Client: A histidine on one helix of my target, a bacterial polymerase nucleotidyl transferase domain-containing protein, meets both CDR1 and CDR2 of my nanobody. What suits the site around it?

Target: MRKKVMNIKEFKKIAIPACEKFKVKRLDVFGSLARGETNSKSDVDLLVEFNDPPHELSKRFFGLLHYLEDSLETRIDLLTSSNLKNPYFREKALRERQTVYER

Starting nanobody: EVQLVESGGGVVQPGGSLRLSCAASGFTISDRYMYWYRQAAGIERELIAAISKSGRTSYVDSVKGRFTISRDNSENTMYLQMNSLRAEDTGLYYCATDKDPLADPDDVYWGQGTLVTVSS

Co-folded model of the target and the binder:
Amino acid sequence: MRKKVMNIKEFKKIAIPACEKFKVKRLDVFGSLARGETNSKSDVDLLVEFNDPPHELSKRFFGLLHYLEDSLETRIDLLTSSNLKNPYFREKALRERQTVYER
Amino acid sequence: EVQLVESGGGVVQPGGSLRLSCAASGFTISDRYMYWYRQAAGIERELIAAISKSGRTSYVDSVKGRFTISRDNSENTMYLQMNSLRAEDTGLYYCATDKDPLADPDDVYWGQGTLVTVSS
């Protein structure tokens, strides 16, 4: 299969229905996709928030991850706020982020 | 009609290994997202491992590095290889699949479960 360099507009077409399916509160991109610096080898870096402690958190997280990886045929690096405990990394991610879905 | 039948559970000492099987009928397993759950006494079922249509795998931290999900498409069967078993791994193990990839994520087909007991 041919790998395509992706932009946020193309990403949203797949990501928004996925967020609705997995009851995501908010999804942001960061990293190279957010900076417009993607190439065919770039991972897609995402920050996800779910509403209140959701039932089946692992299923929603893994379901979203696998759905996006399969649909986009690319590697997804999916993070939650708990993965952003390092203040330096957190500040960088929050500075770069662009929101693609929020309910 | 979709059916999932788990097998391979049993009694094992800590540090031991078991391999669980999930025989599927009524659908092709590579067309679906497939899951393993476990349920300890008094606790809700928890997802522990998942395999996507393309074969990508994910694990919760408590089993990562010890459990391996796999499948054999020619036998329409999914497996869970469980190594370095601990007392806290005791419980009923279920396989599951979504009814529809864009449907309610709580709407799944379940197996009957297979019991794993880890004790001295």
């Amino acid at each position: 299969m041919r790998k395509k360099v992706m932009n946020i507009k193309e990403f949203k077409k797949i990501a928004i229905p996925a967020c609705e399916k997995f009851k995501v509160k908010r999804l942001d991109v960061f990293g190279s996709l957010a900076r417009g610096e993607t190439n065919s080898k770039s991972d897609v870096d995402l920050l996800v928030e779910f509403n209140d402690p959701p039932h089946e958190l692992s299923k929603r997280f893994f379901g979203l991850l696998h759905y996006l990886e399969d649909s986009l045929e690319t590697r997804i690096d999916l993070l939650t706020s708990s993965n952003l405990k390092n203040p330096y990394f957190r500040e960088k991610a929050l500075r770069e982020r662009q929101t693609v879905y929020e309910r | 009609e979709v059916q999932l039948v788990e097998s391979g559970g049993g009694v094992v000492q800590p540090g031991g290994s078991l391999r669980l099987s999930c025989a599927a009928s009524g659908f092709t397993i590579s067309d679906r997202y497939m899951y393993w759950y476990r349920q300890a006494a008094g606790i809700e079922r928890e997802l522990i491992a998942a395999i996507s249509k393309s074969g990508r795998t994910s694990y919760v931290d408590s089993v990562k590095g010890r459990f391996t999900i796999s499948r054999d498409n020619s036998e329409n069967t999914m497996y869970l290889q469980m190594n370095s078993l601990r007392a806290e791994d005791t419980g009923l193990y279920y396989c599951a699949t979504d009814k529809d990839p864009l449907a309610d994520p709580d709407d799944v087909y379940w197996g009957q479960g297979t019991l794993v007991t880890v004790s001295s």

Consultant: That is the target's His66, numbering sequentially along each chain rather than by an antibody scheme. Its helix also presents Phe62 and acidic Asp70, while target Lys21 and Lys59 give the site a basic side. Every structure and binding effect here is computed, not measured.

Client: The first candidate is Ser52→Leu, in CDR2. How does it fare?

Consultant: It is predicted to impair binding severely. The serine rests against target His66 and hydrogen-bonds to Asp70, whereas the leucine variant has no reliable docked position. Leucine may simply be too big.

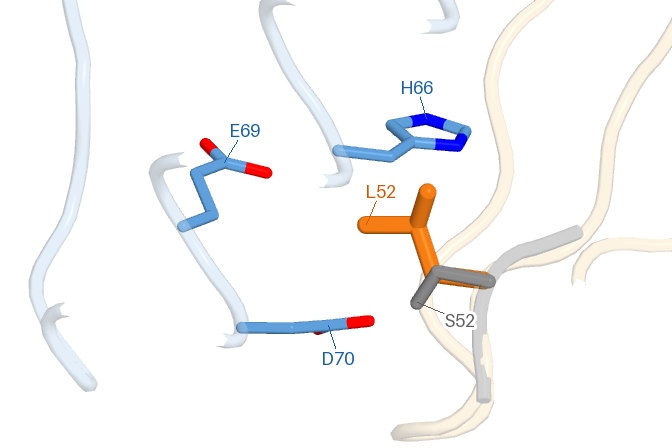
Ser52→Leu is laid onto the earlier pose, with the old side chain gray, the new one orange and target His66, Glu69 and Asp70 blue. Each close-up shows one of several predicted models, with close polar atoms joined by dashes; the discussion ignores those that don't recur across predictions.

Client: What about Ser58→Arg, also in CDR2?

Consultant: Predicted binding is essentially unchanged. Arginine keeps the serine's packing against target Phe62 and His66, trading its His66 hydrogen bond for contact with Leu65 and a salt bridge to Glu69. Binder Ser52 and Arg56 lose their bonds to target Asp70, perhaps cancelling the gain.

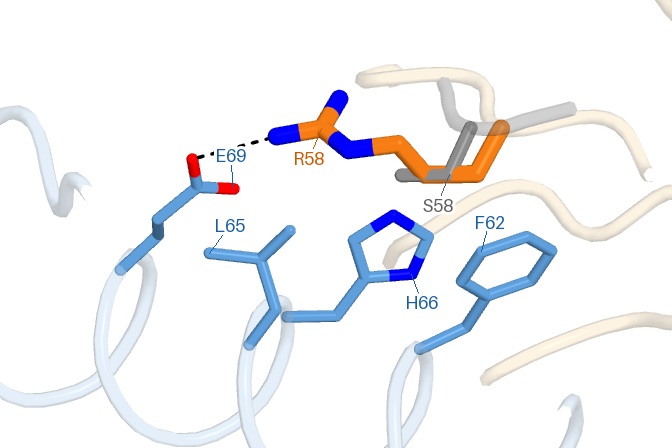
Ser58→Arg is shown with target Phe62, Leu65, His66 and Glu69.

Client: And Ser54→Glu, in the same loop?

Consultant: This mutation is predicted to impair binding, so the starting design remains the current lead. Serine hydrogen-bonds to target Asp70, an acid that glutamate would probably repel. No dependable pose emerges for the variant.

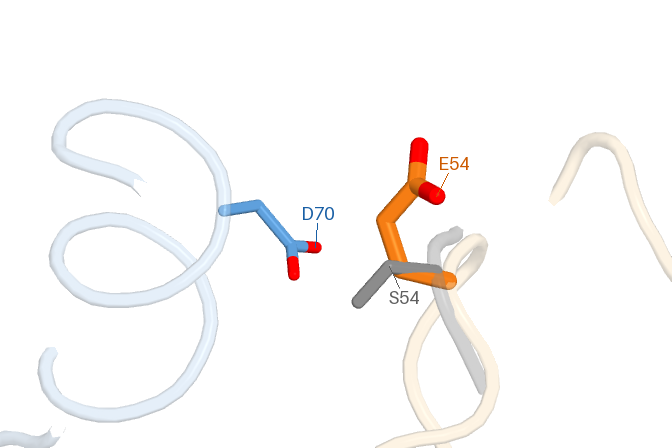
Ser54→Glu appears beside target Asp70.

Client: What does Ala103→Gly do in CDR3?

Consultant: It is predicted to improve binding and becomes the current lead. Either residue hydrogen-bonds to target Lys21 through its backbone, and binder Ser58 stops packing against target His66, so the contacts don't explain the gain. Glycine might let the loop bend more comfortably.

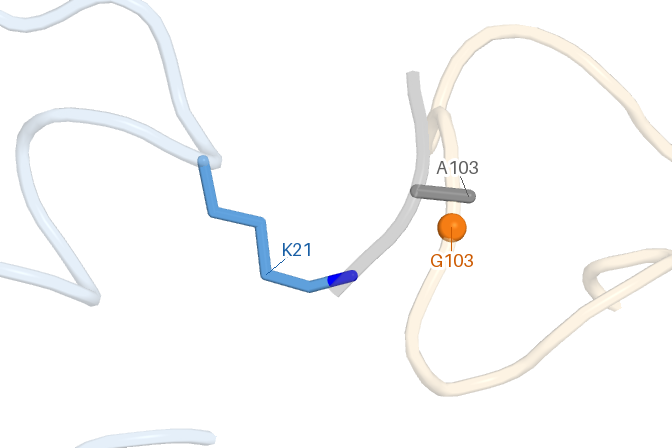
Ala103→Gly is drawn with target Lys21.

Client: How does Ser52→Leu behave on that background?

Consultant: Again, a large impairment of binding is predicted. Serine's contacts with target His66 and Asp70 give way to a complex that cannot be placed with confidence.

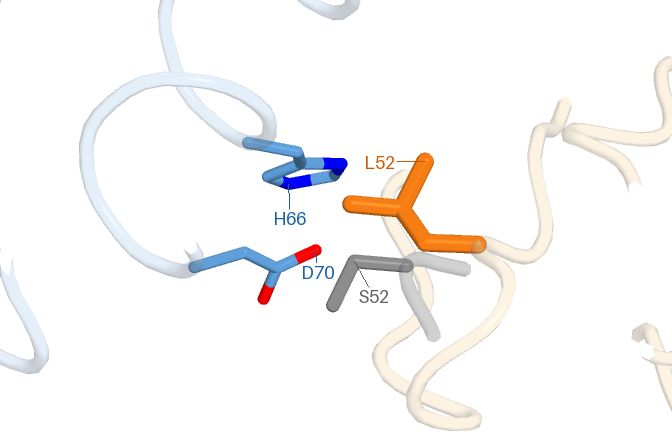
Ser52→Leu is shown with target His66 and Asp70.

Client: And Ser52→Tyr?

Consultant: That too is predicted to impair binding greatly, and it yields no trustworthy pose. Tyrosine retains a hydroxyl, but on a bulky ring. Both replacements suggest that serine has little spare room against target His66 and Asp70.

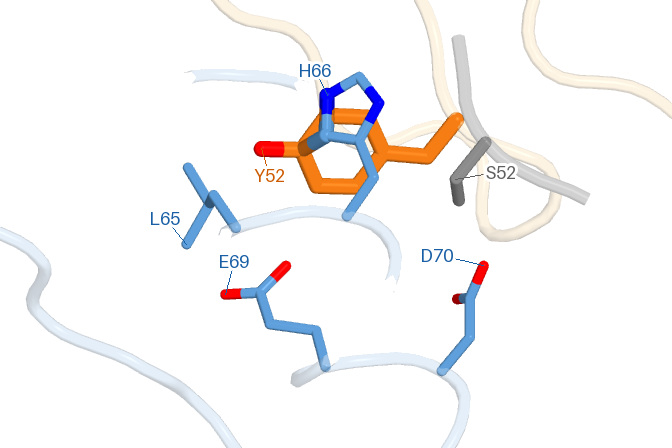
Ser52→Tyr appears among target Leu65, His66, Glu69 and Asp70.

Client: What happens with Tyr33→Glu, in CDR1?

Consultant: Binding is predicted to improve, making this the current lead. Tyrosine lies against target His66 and Tyr67 and hydrogen-bonds to Asp70. Glutamate keeps the His66 packing and adds a hydrogen bond to it. A carboxylate is a good partner for a histidine ring NH, which may outweigh the lost contacts.

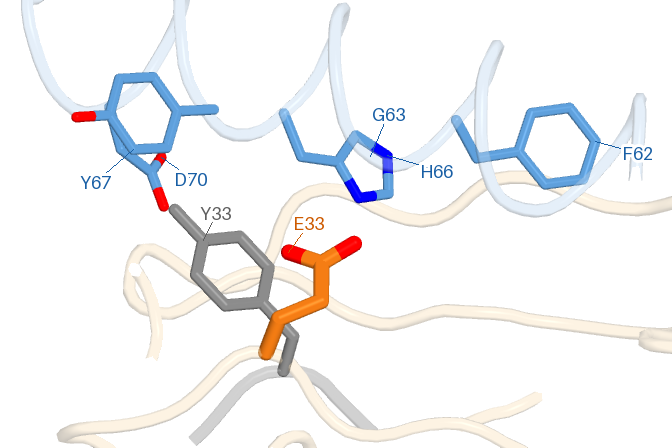
Tyr33→Glu is shown with target Phe62, Gly63, His66, Tyr67 and Asp70.

Client: And the nearby Tyr35→Glu?

Consultant: It is predicted to improve binding and joins the current lead. Where tyrosine only leans on target Lys59, glutamate forms a salt bridge, the likely source of the gain. Binder Tyr37 also switches its hydrogen bond from target Glu56 to Lys59, although binder Gly103 and Pro105 lose backbone bonds to the target.

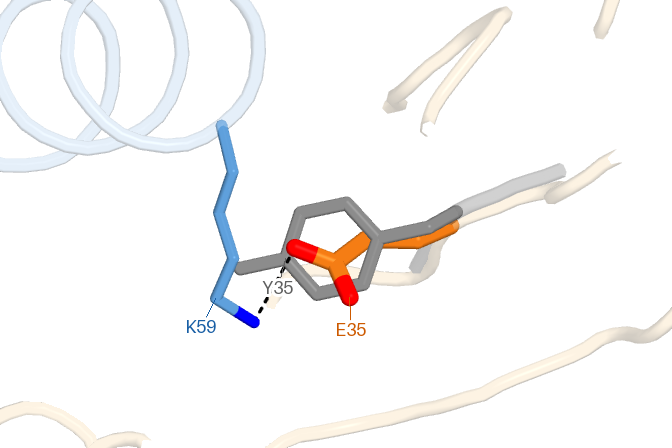
Tyr35→Glu is drawn beside target Lys59.

Client: How about Tyr59→Leu, in CDR2?

Consultant: Predicted binding hardly moves, and the tyrosine stays. Both side chains merely graze target Phe62, so this position seems peripheral.

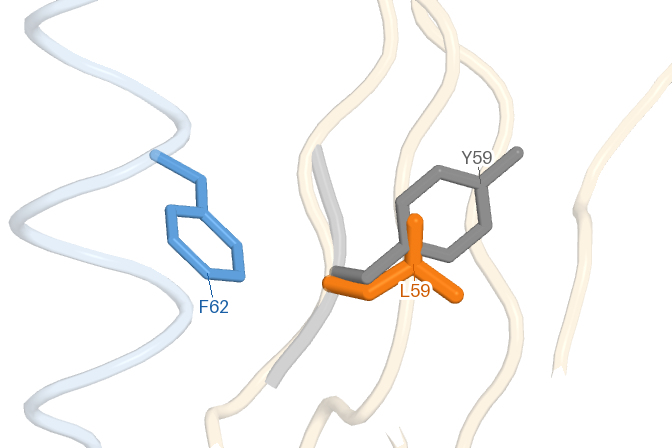
Tyr59→Leu appears with target Phe62.

Client: What does Ser58→Tyr give?

Consultant: This candidate is predicted to impair binding sharply. Serine touches target Phe62 and hydrogen-bonds to His66, while tyrosine leaves the docking uncertain. Since arginine is tolerated here, size alone is an unlikely cause. A flexible chain can perhaps bend clear where a rigid ring cannot.

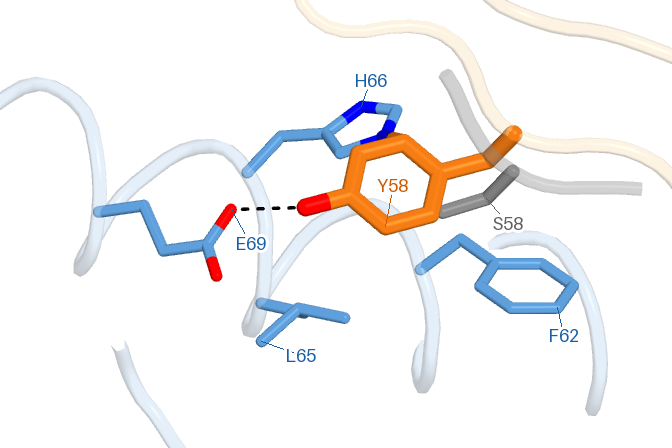
Ser58→Tyr is shown with target Phe62, Leu65, His66 and Glu69.

Client: And Asp98→Lys, in CDR3?

Consultant: The charge reversal is predicted to impair binding. Aspartate forms salt bridges with target Lys21 and Lys59, but lysine finds no lasting partner, plausibly because they repel it. Binder Glu35 and Tyr37 also lose their bonds to target Lys59, though binder Asp106 gains one.

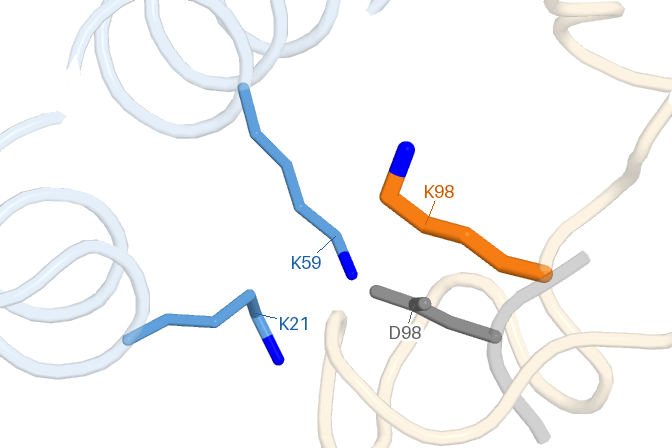
Asp98→Lys is drawn with target Lys21 and Lys59.

Client: How does Ser54→Glu fare in the current lead?

Consultant: Once more, it is predicted to impair binding. Serine's hydrogen bond to target Asp70 is replaced by a backbone bond, with glutamate pressed against that aspartate. Bringing two acids together probably costs more than the new contacts return.

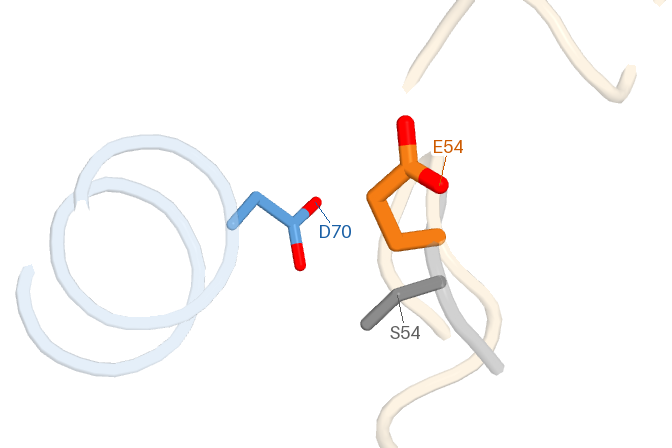
Ser54→Glu is shown next to target Asp70.

Client: What about Pro101→Gly, in CDR3?

Consultant: Impaired binding is the prediction, so proline stays. Its backbone hydrogen-bonds to target Lys21, whereas glycine makes no persistent contact, and binder Lys53 lets go of target Asp70. Proline's rigidity may hold the loop in a useful shape.

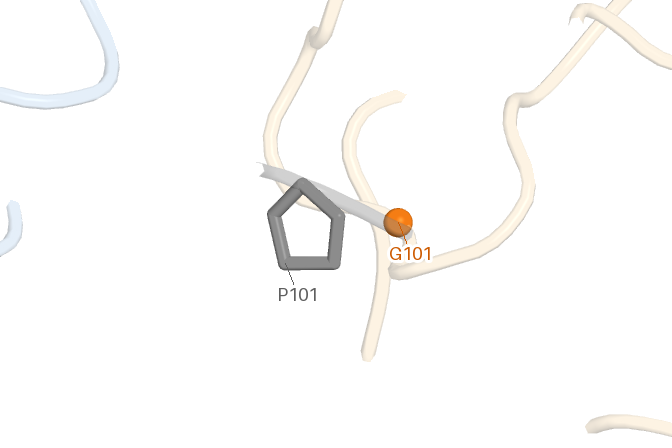
Pro101→Gly is shown with the old binder laid onto the new pose and no target residue near enough to draw.

Client: And Glu33→Asp, back in CDR1?

Consultant: Shortening the acid is predicted to impair binding. Glutamate packs against and hydrogen-bonds to target His66. Aspartate loses both contacts yet remains near the like charge of target Asp70, so reach appears to matter.

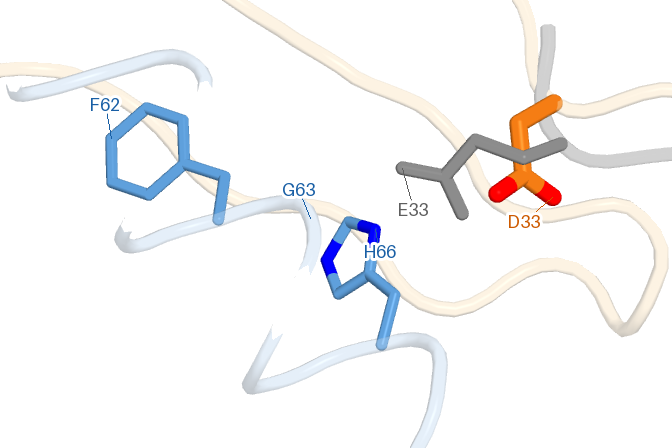
Glu33→Asp appears with target Phe62, Gly63 and His66.

Client: What does Thr57→Ser do in CDR2?

Consultant: It leaves predicted binding about level, and the current lead stands. Either residue only brushes target His66, so the missing methyl group seems unimportant.

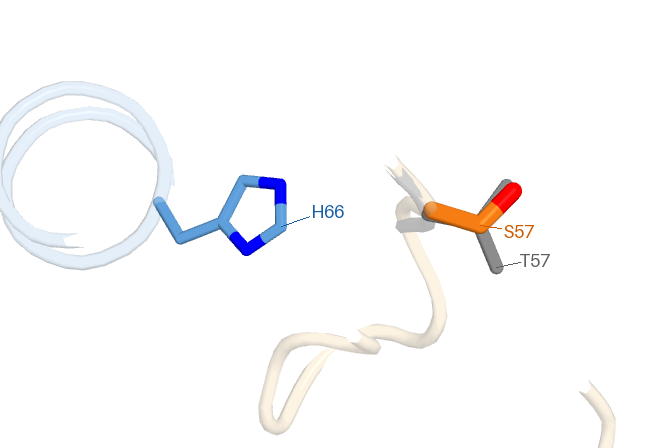
Thr57→Ser is drawn with target His66.

Client: And Asp98→Trp, in CDR3?

Consultant: This mutation is predicted to improve binding and is kept. The salt bridges to target Lys21 and Lys59 give way to packing against Phe22 and Gly63. Binder Leu102 and Gly103 gain backbone bonds to target Lys21, while binder Ser52 and Lys53 lose hydrogen bonds to target Asp70. The target's glycine presumably leaves room for the ring, and burying it may be worth more than the charge pairs.

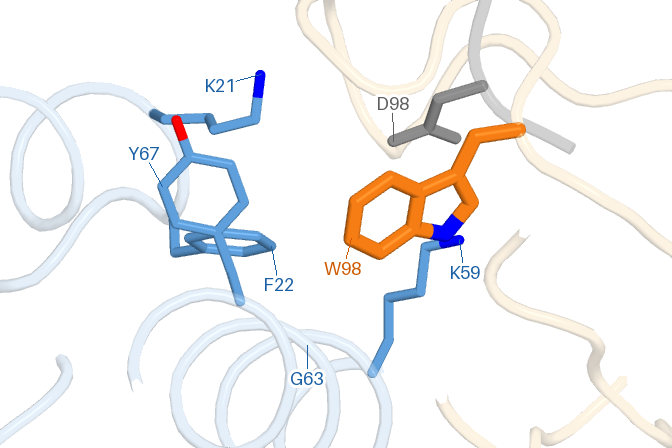
Asp98→Trp is shown with target Lys21, Phe22, Lys59, Gly63 and Tyr67.

Client: Which design comes out best overall?

Consultant: The one combining Tyr33→Glu, Tyr35→Glu, Asp98→Trp and Ala103→Gly. Together they are predicted to improve binding greatly over the start, with a confidently modelled interface.

Final nanobody: EVQLVESGGGVVQPGGSLRLSCAASGFTISDREMEWYRQAAGIERELIAAISKSGRTSYVDSVKGRFTISRDNSENTMYLQMNSLRAEDTGLYYCATWKDPLGDPDDVYWGQGTLVTVSS

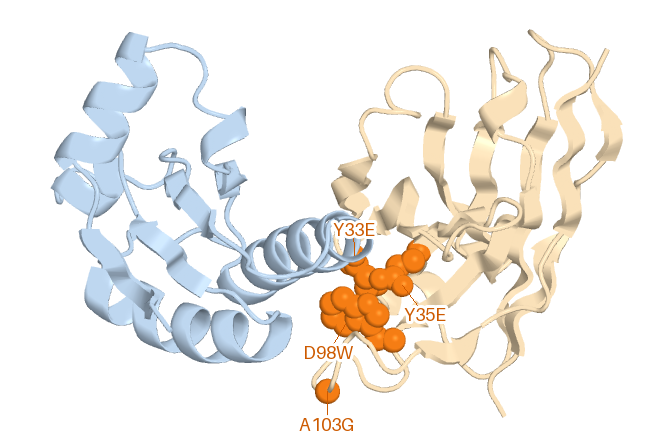
The whole final complex shows the target in pale blue and the binder in pale orange, with side chains that differ from the start as orange spheres.

Client: So what does this target want from a binder?

Consultant: The predictions favor glutamate at binder position 33, long enough to reach target His66, and another at 35, holding target Lys59 alongside binder Tyr37. At binder position 98 they favor tryptophan against target Phe22 and Gly63, ahead of aspartate and then lysine. Elsewhere in CDR3 they prefer proline at 101 and glycine at 103, with the loop's backbone engaging target Lys21.

In CDR2 they favor keeping small serines at 52, 54 and 58 against the target's Phe62, His66 and Asp70. The binder's framework Leu47 and Val60 also cover that phenylalanine, though neither is varied here. In the binder, the predictions argue against bulk at 52, a rigid ring at 58, an acid at 54, a shorter acid at 33 and a positive charge at 98.